The target is U6 snRNA-associated Sm-like protein LSm1 from Hymenolepididae.

Target sequence: MLSLGDVDPSLTNFPGSASLINDLGKRMLVKLRGHKCYIGYLRSIDQFGTILLSETCERIFVGEKYSDVRQGLIVIKGENIALIGEMVSSLQY

Starting minibinder: SPNDANKDLVLPDHALPKKEEEVEPAISFLVQLLRAMPNIKAIAVILSKEFFKYAKKFKDVLSKNSGAKVLVFRDDVPREEIDKRLREALQ

Predicted complex (target, then binder):
Amino acid sequence: MLSLGDVDPSLTNFPGSASLINDLGKRMLVKLRGHKCYIGYLRSIDQFGTILLSETCERIFVGEKYSDVRQGLIVIKGENIALIGEMVSSLQY
Amino acid sequence: SPNDANKDLVLPDHALPKKEEEVEPAISFLVQLLRAMPNIKAIAVILSKEFFKYAKKFKDVLSKNSGAKVLVFRDDVPREEIDKRLREALQ
């Protein structure tokens, strides 16, 4: 997440918690460093950028296809997040 | 299913590259994502002021390698404006 580059190094693996507070309850795509990718609902974020996702699946990409593996409730440390974004359905417009 | 319509949007508004070496992996992942999920019709890529020099690269590579409308913003653009532009791009 890219909000401010001048914060404490222990927090710079993850943008300031204020930017994610507006995303509480939203369906999020979270790409970890490495290959893992999760889709779930953002339920909490702490001061260190650790997030809680609910109703989460791991989306495993194989070429131009994917498979989902149900995970349920998971905790992701902010230091492991490479990319995070909101999955928006057209039904939300 | 109710959400299998071709109108889902992905809005990556956080966690994009903080280091130069992360730019290419991010683009590669987004290409793979957009190709695997053709029901995503538009994507907003939000870049820090420092990395906005890569805006054209993100737009060009993602547009060339997917059917999605690609919009790139600086991180100081209000979310309301991003949402407006996404809606307009999908008309």
């Amino acid at each position: 997440m890219l909000s401010l580059g001048d914060v404490d190094p222990s927090l710079t693996n993850f943008p300031g918690s204020a930017s994610l507070i507006n995303d509480l309850g939203k369906r999020m795509l979270v790409k970890l460093r490495g290959h893992k990718c999760y889709i779930g609902y953002l339920r909490s974020i702490d001061q260190f950028g650790t997030i809680l996702l609910s109703e989460t699946c791991e989306r495993i990409f194989v070429g131009e296809k994917y498979s989902d593996v149900r995970q349920g409730l998971i905790v992701i440390k902010g230091e492991n997040i490479a990319l995070i974004g909101e999955m928006v359905s057209s039904l939300q417009y | 299913s109710p959400n299998d319509a071709n109108k889902d949007l992905v809005l990556p508004d956080h966690a994009l590259p903080k280091k130069e070496e992360e730019v290419e992996p991010a683009i590669s992942f987004l290409v793979q994502l957009l190709r695997a999920m053709p029901n995503i019709k538009a994507i907003a890529v939000i870049l820090s002021k420092e990395f906005f020099k890569y805006a054209k690269k993100f737009k060009d590579v993602l547009s060339k390698n997917s059917g999605a409308k690609v919009l790139v913003f600086r991180d100081d653009v209000p979310r309301e404006e991003i949402d407006k532009r996404l809606r307009e791009a999908l008309q």

All structures and binding effects described here are predicted by computer, not measured in a laboratory.

Ala36, in the binder's first helix, rests against target Phe61, Glu64 and Lys65. Does swapping Ala36 to Asn make the binder hold the target better? No, predicted binding is far worse. The mutant has no reliable bound position, perhaps because a larger, polar side chain cannot fit where alanine's methyl group sits.

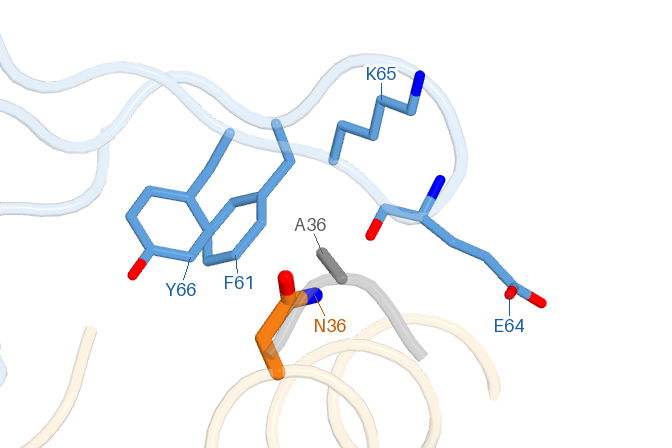
Ala36 to Asn near target Phe61, Glu64 and Lys65, with the old side chain gray, the new one orange and target residues blue. In every panel, a dashed line is a polar contact in that particular model; the description keeps to bonds found in a majority of the models.

Binder Pro12 grazes target Leu83, Ile84 and Gly85, loop residue Ser48 makes no lasting contact, and Arg79 forms a salt bridge with target Glu86 near Lys26. Are Pro12 to Ala, Ser48 to Ile and Arg79 to Tyr together a help, a hindrance or neither? A large hindrance, the prediction says. No trustworthy complex emerges, and the three effects cannot be separated.

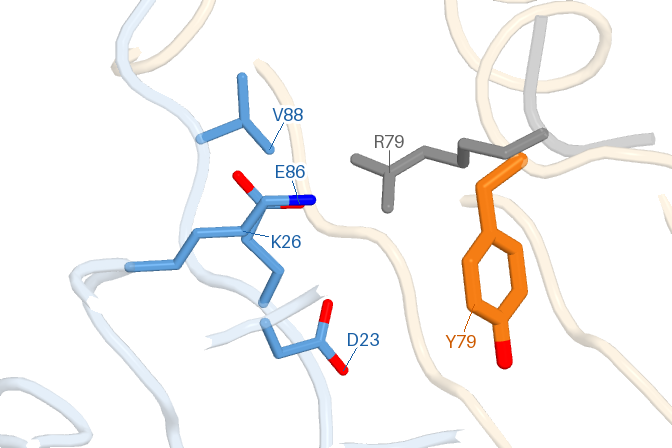
Arg79 to Tyr, overlaid on the parent's pose, near target Asp23, Lys26 and Glu86.

Binder Met37 lies against target Arg59 and Tyr66, Asp75 has no regular partner, and Arg79 pairs with target Glu86. Is combining Met37 to His, Asp75 to Asn and Arg79 to Trp a gain in affinity? No, predicted affinity falls sharply. The binder's placement is again uncertain. Losing methionine's flexible packing or putting a bulky ring at position 79 could each contribute.

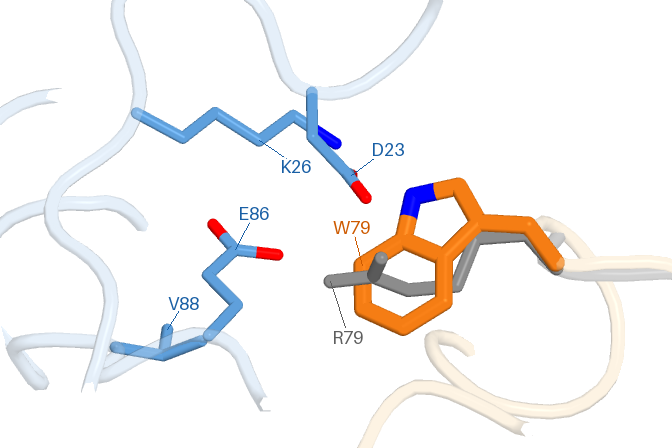
Arg79 to Trp, overlaid on the parent's pose, near target Asp23, Lys26 and Glu86.

Leu33 in the binder's first helix nestles against target Leu29 and Phe61, while Leu86 in its third helix brushes target Tyr93. What do Leu33 to Ile and Leu86 to Pro do to the interaction? They greatly loosen it in the model. The binder shifts, Ile33 scarcely reaches its partners, and binder Phe29 leaves target Phe61. Isoleucine's branching may fit poorly, and proline may disrupt its helix.

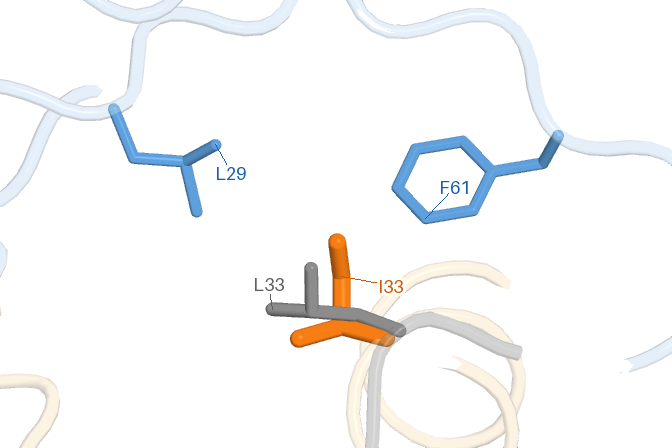
Leu33 to Ile beside target Leu29 and Phe61.

Binder Leu30 touches target Leu83, Asp75 has no steady partner, and Leu86 only skims target Tyr93. True or false: would Leu30 to Phe, Asp75 to Lys and Leu86 to Met favor binding? False; predicted binding is about the same. Phe30 keeps the Leu83 contact and Met86 settles against Tyr93, but the binder shifts and its Phe29 loses target Phe61. Gains and losses may cancel.

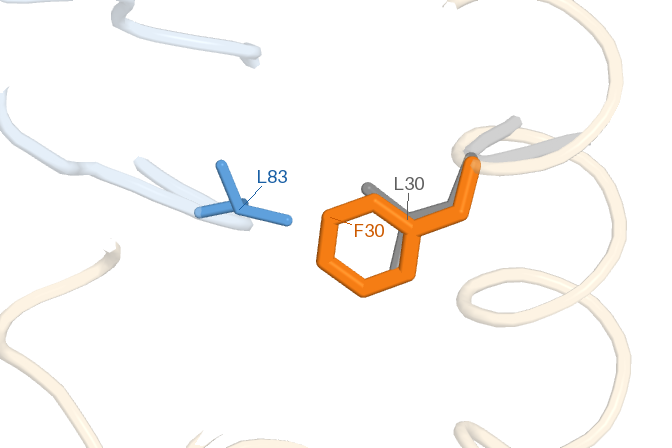
Leu30 to Phe beside target Leu83.

Binder loop residue Asp8 lightly touches target Val88, Ser89 and Ser90, and binder Arg87 leans on target Tyr93. What would you expect from Asp8 to Glu with Arg87 to Lys? Expect roughly unchanged binding. In a shifted pose, Glu8 gains a backbone hydrogen bond with Val88 while Lys87 lets go of Tyr93, plausibly an even trade.

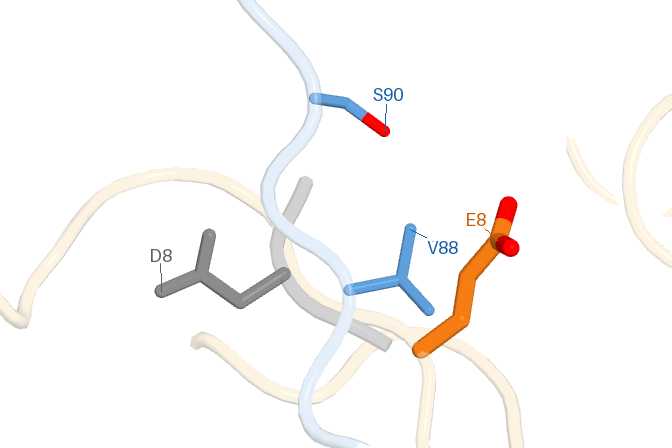
Asp8 to Glu near target Val88 and Ser90, with the parent overlaid on the mutant's pose.

Leu11, on the binder's first strand, only just reaches target Gly85. Does Leu11 to Gln improve binding? No, computed binding is far worse, with no dependable pose. So slight a contact does not explain the loss, though leucine may provide hydrophobic support for the strand.

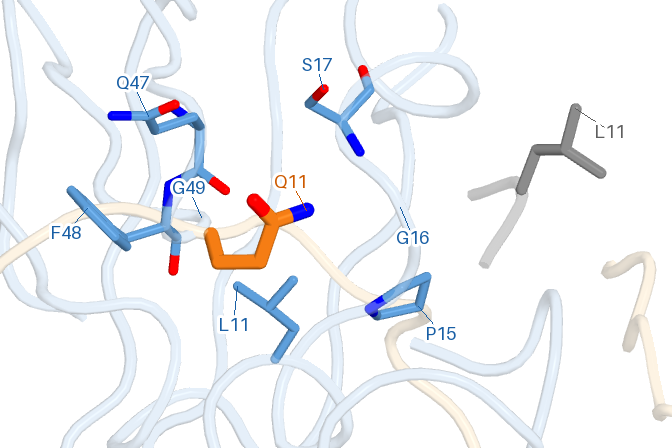
Leu11 to Gln, overlaid on the parent's pose, near target Pro15, Gly16 and Phe48.

The parent sequence is still the starting design. Its Pro2 and Lys18 lie in loops, the latter grazing target Phe14, and neither Pro2 nor helical Glu80 has a lasting contact. What is your verdict on Pro2 to Glu, Lys18 to Arg and Glu80 to Lys? A predicted help, and this mutant becomes the parent sequence.

Glu2 hydrogen-bonds to target Tyr66, and Arg18 to the backbone of target Ile81, despite the like charge of target Arg33 nearby. Lys80 makes no steady contact, but the pose shifts and binder Asp83 engages target Tyr93. The added hydrogen bonds may explain the gain, though no single swap can claim it.

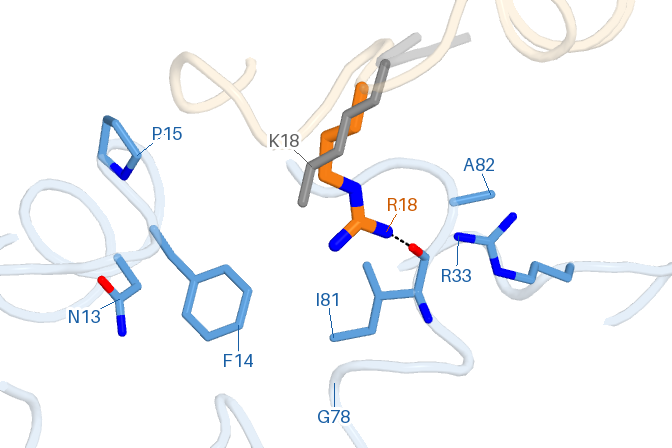
Lys18 to Arg near target Phe14, Arg33 and Ile81.

Binder Pro12 now brushes target Ile84 and Gly85, while Arg18 bonds to target Ile81. Is Pro12 to Lys, with the reversal Arg18 to Lys, a gain in affinity? Yes, predicted affinity improves, and both swaps carry forward.

Lys12 makes a backbone hydrogen bond and a salt bridge with target Glu86, which binder Arg79 gives up. Lys18 rests on target Pro15, and binder Val10 meets target Val88 and Ser90. Proline lacks a backbone NH, so replacing it plausibly improves strand pairing, although the reversal may also matter.

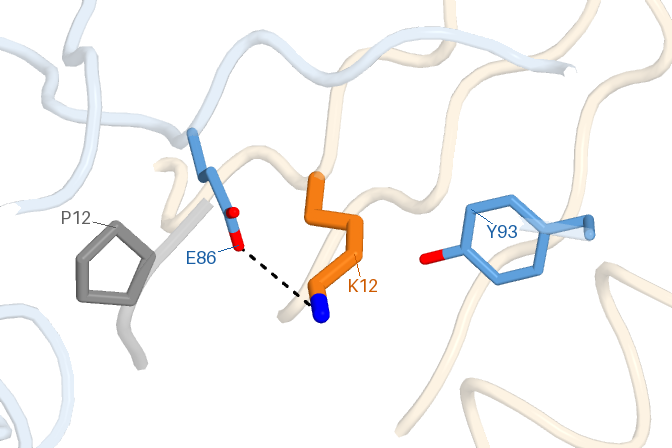
Pro12 to Lys near target Glu86 and Tyr93, with the earlier binder overlaid on the new pose.

Binder Leu33 still sits against target Leu29 and Phe61. What does Leu33 to His do to the interaction? It loosens the modelled interaction. His33 keeps both neighbors and adds a hydrogen bond to target Arg59, but binder Phe29 loses Phe61. This greasy patch seems to value leucine's shape and character above an extra polar bond.

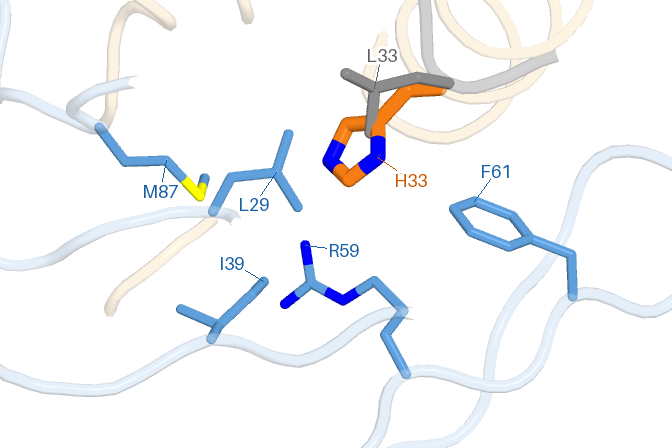
Leu33 to His among target Leu29, Arg59 and Phe61.

Binder Ser1 touches target Cys57. Binder Arg79 now bonds to the target's Ser19 backbone and pairs with its Asp23, close to its Lys26. True or false: would Ser1 to Asn with Arg79 to Glu favor binding? False; computed binding hardly moves. Asn1 loses contact, and Glu79 pairs with Lys26 but approaches target Asp23 and Glu86. This mixed surface apparently offers either charge both attraction and repulsion.

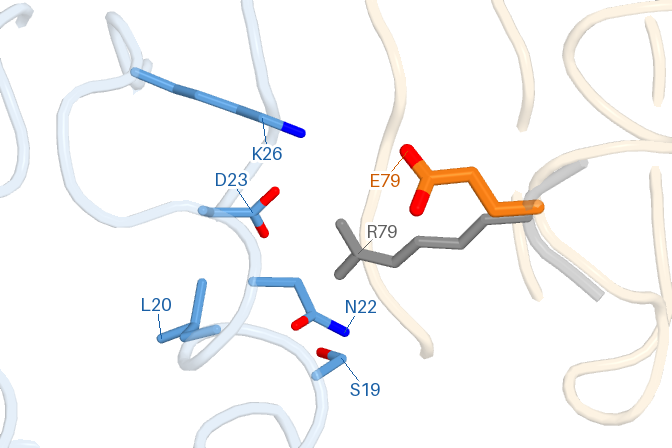
Arg79 to Glu near target Ser19, Asp23 and Lys26.

Binder loop residue Leu16 skims target Pro15 and Ala82, whereas helical Phe29 fits against target Leu29, Lys31, Cys37 and Phe61. What would you expect from Leu16 to Tyr with Phe29 to Arg? Expect much weaker binding. Tyr16 just brushes target Gly16, Arg29 lies on Ala82, and binder Glu22 loses its salt bridge with target Arg33. Removing the ring from a largely nonpolar patch is the likelier cause, though it is not tested alone.

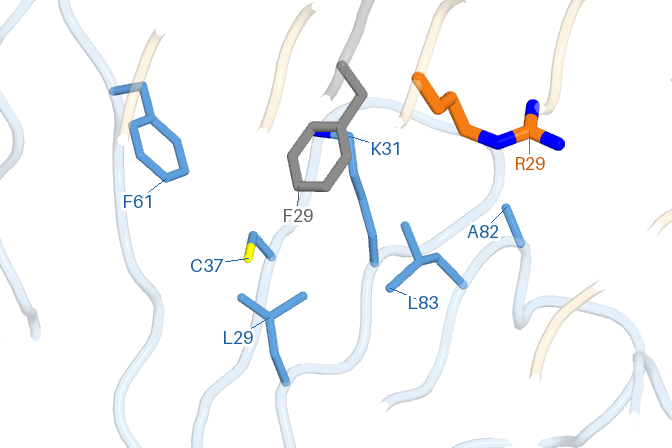
Phe29 to Arg with target Leu29, Lys31, Cys37, Phe61 and Ala82.

The parent sequence keeps Leu16, with its faint hold on target Pro15 and Ala82. Does Leu16 to Phe bind better? No, predicted binding stays about the same. The ring reaches target Leu83, which apparently adds little.

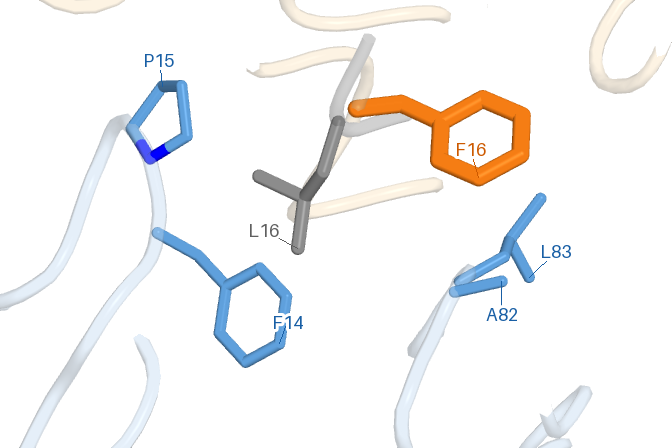
Leu16 to Phe near target Pro15, Ala82 and Leu83.

At that same lightly engaged position, is Leu16 to Lys a help, a hindrance or neither? Neither, by prediction. Lys16 makes a backbone hydrogen bond with target Ala82. Since both a ring and a charge are tolerated, the side chain probably matters little here.

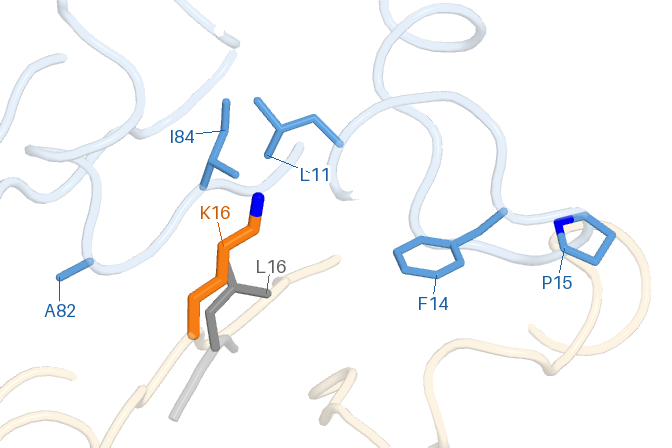
Leu16 to Lys near target Pro15, Ala82 and Ile84.

Asp83, in the binder's third helix, touches and hydrogen-bonds to target Tyr93. Is Asp83 to Asn a gain-of-affinity swap? No, computed affinity is essentially unchanged. Asparagine preserves both interactions, suggesting that they do not need a negative charge.

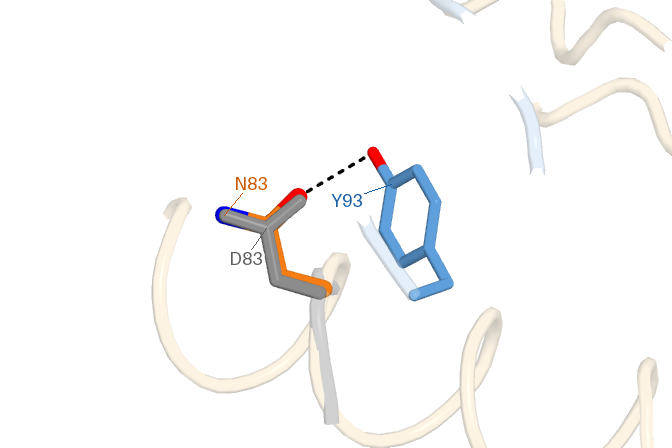
Asp83 to Asn beside target Tyr93.

Asp13, on the binder's first strand, lies against target Leu83. What does Asp13 to Val do to the interaction? It tightens the predicted interaction, and the swap joins the parent sequence.

Val13 covers target Leu83, Ile84 and Gly85. Binder Lys12 gains a hydrogen bond to target Tyr93, and the backbone of binder Leu16 bonds to target Arg33 and Ala82. This lone swap earns the credit, probably because valine favors strands and suits a nonpolar neighbor better than aspartate does.

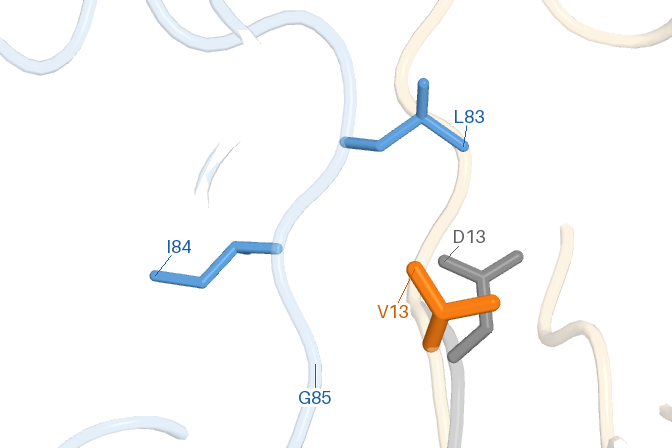
Asp13 to Val beside target Leu83, Ile84 and Gly85.

Binder Glu2 now forms a salt bridge with target Arg27, Val13 covers target Leu83 through Gly85, and Arg79 engages target Ser19 and Asp23. True or false: would Glu2 to Asp, Val13 to Lys and Arg79 to Leu favor binding? False; they are predicted to disfavor it. Asp2 loses contact, Lys13 keeps only Leu83, and the recently gained hydrogen bonds of binder Lys12 and Leu16 vanish. Leu79 finds target Asn13, Phe14 and Pro15, apparently too little to compensate.

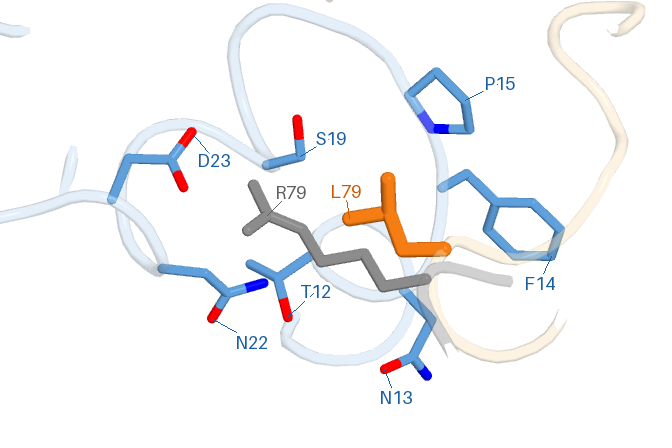
Arg79 to Leu with target Asn13, Phe14, Pro15, Ser19 and Asp23.

The best design carries Pro2 to Glu, Pro12 to Lys, Asp13 to Val and Glu80 to Lys. Its interface is confidently modelled, and it is predicted to bind far better than the starting design.

Final sequence: SENDANKDLVLKVHALPKKEEEVEPAISFLVQLLRAMPNIKAIAVILSKEFFKYAKKFKDVLSKNSGAKVLVFRDDVPRKEIDKRLREALQ

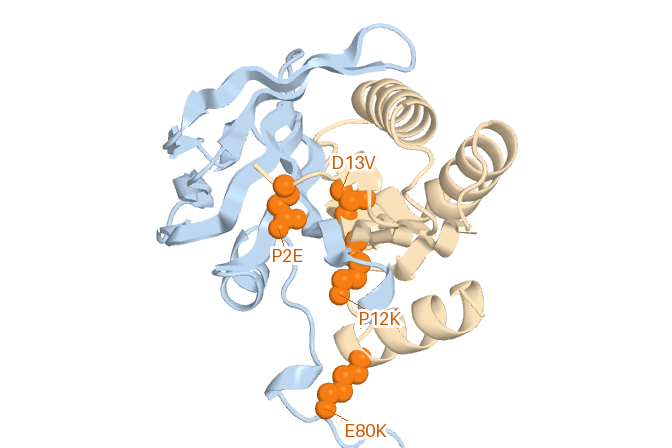
The final complex, with the target pale blue, the binder pale orange and side chains that differ from the start as orange spheres.

For this target, the predictions favor a binder strand whose Val10, Lys12 and His14 pair backbone to backbone with target Val88, Glu86 and Ile84. Position 12 appears best served by a backbone NH and a positive side chain that reaches Glu86, and position 13 by a nonpolar strand former such as valine.

They also favor a closely fitted hydrophobic helix face, with binder Phe29 and Leu33 against target Leu29 and Phe61, and a small Ala36 beside them. Around these sit complementary charges, binder Glu2 with target Arg27 and binder Glu22 with target Arg33. Binder positions 16 and 83 allow some variety, and position 79 seems to accept either charge.

The predictions argue against polar replacements for binder Leu11 and Leu33 and against a larger, polar residue at 36. Less certainly, because these swaps come only in combinations, they also discourage arginine at 29, lysine at 13, proline in the third helix, and aromatic or greasy side chains at 79.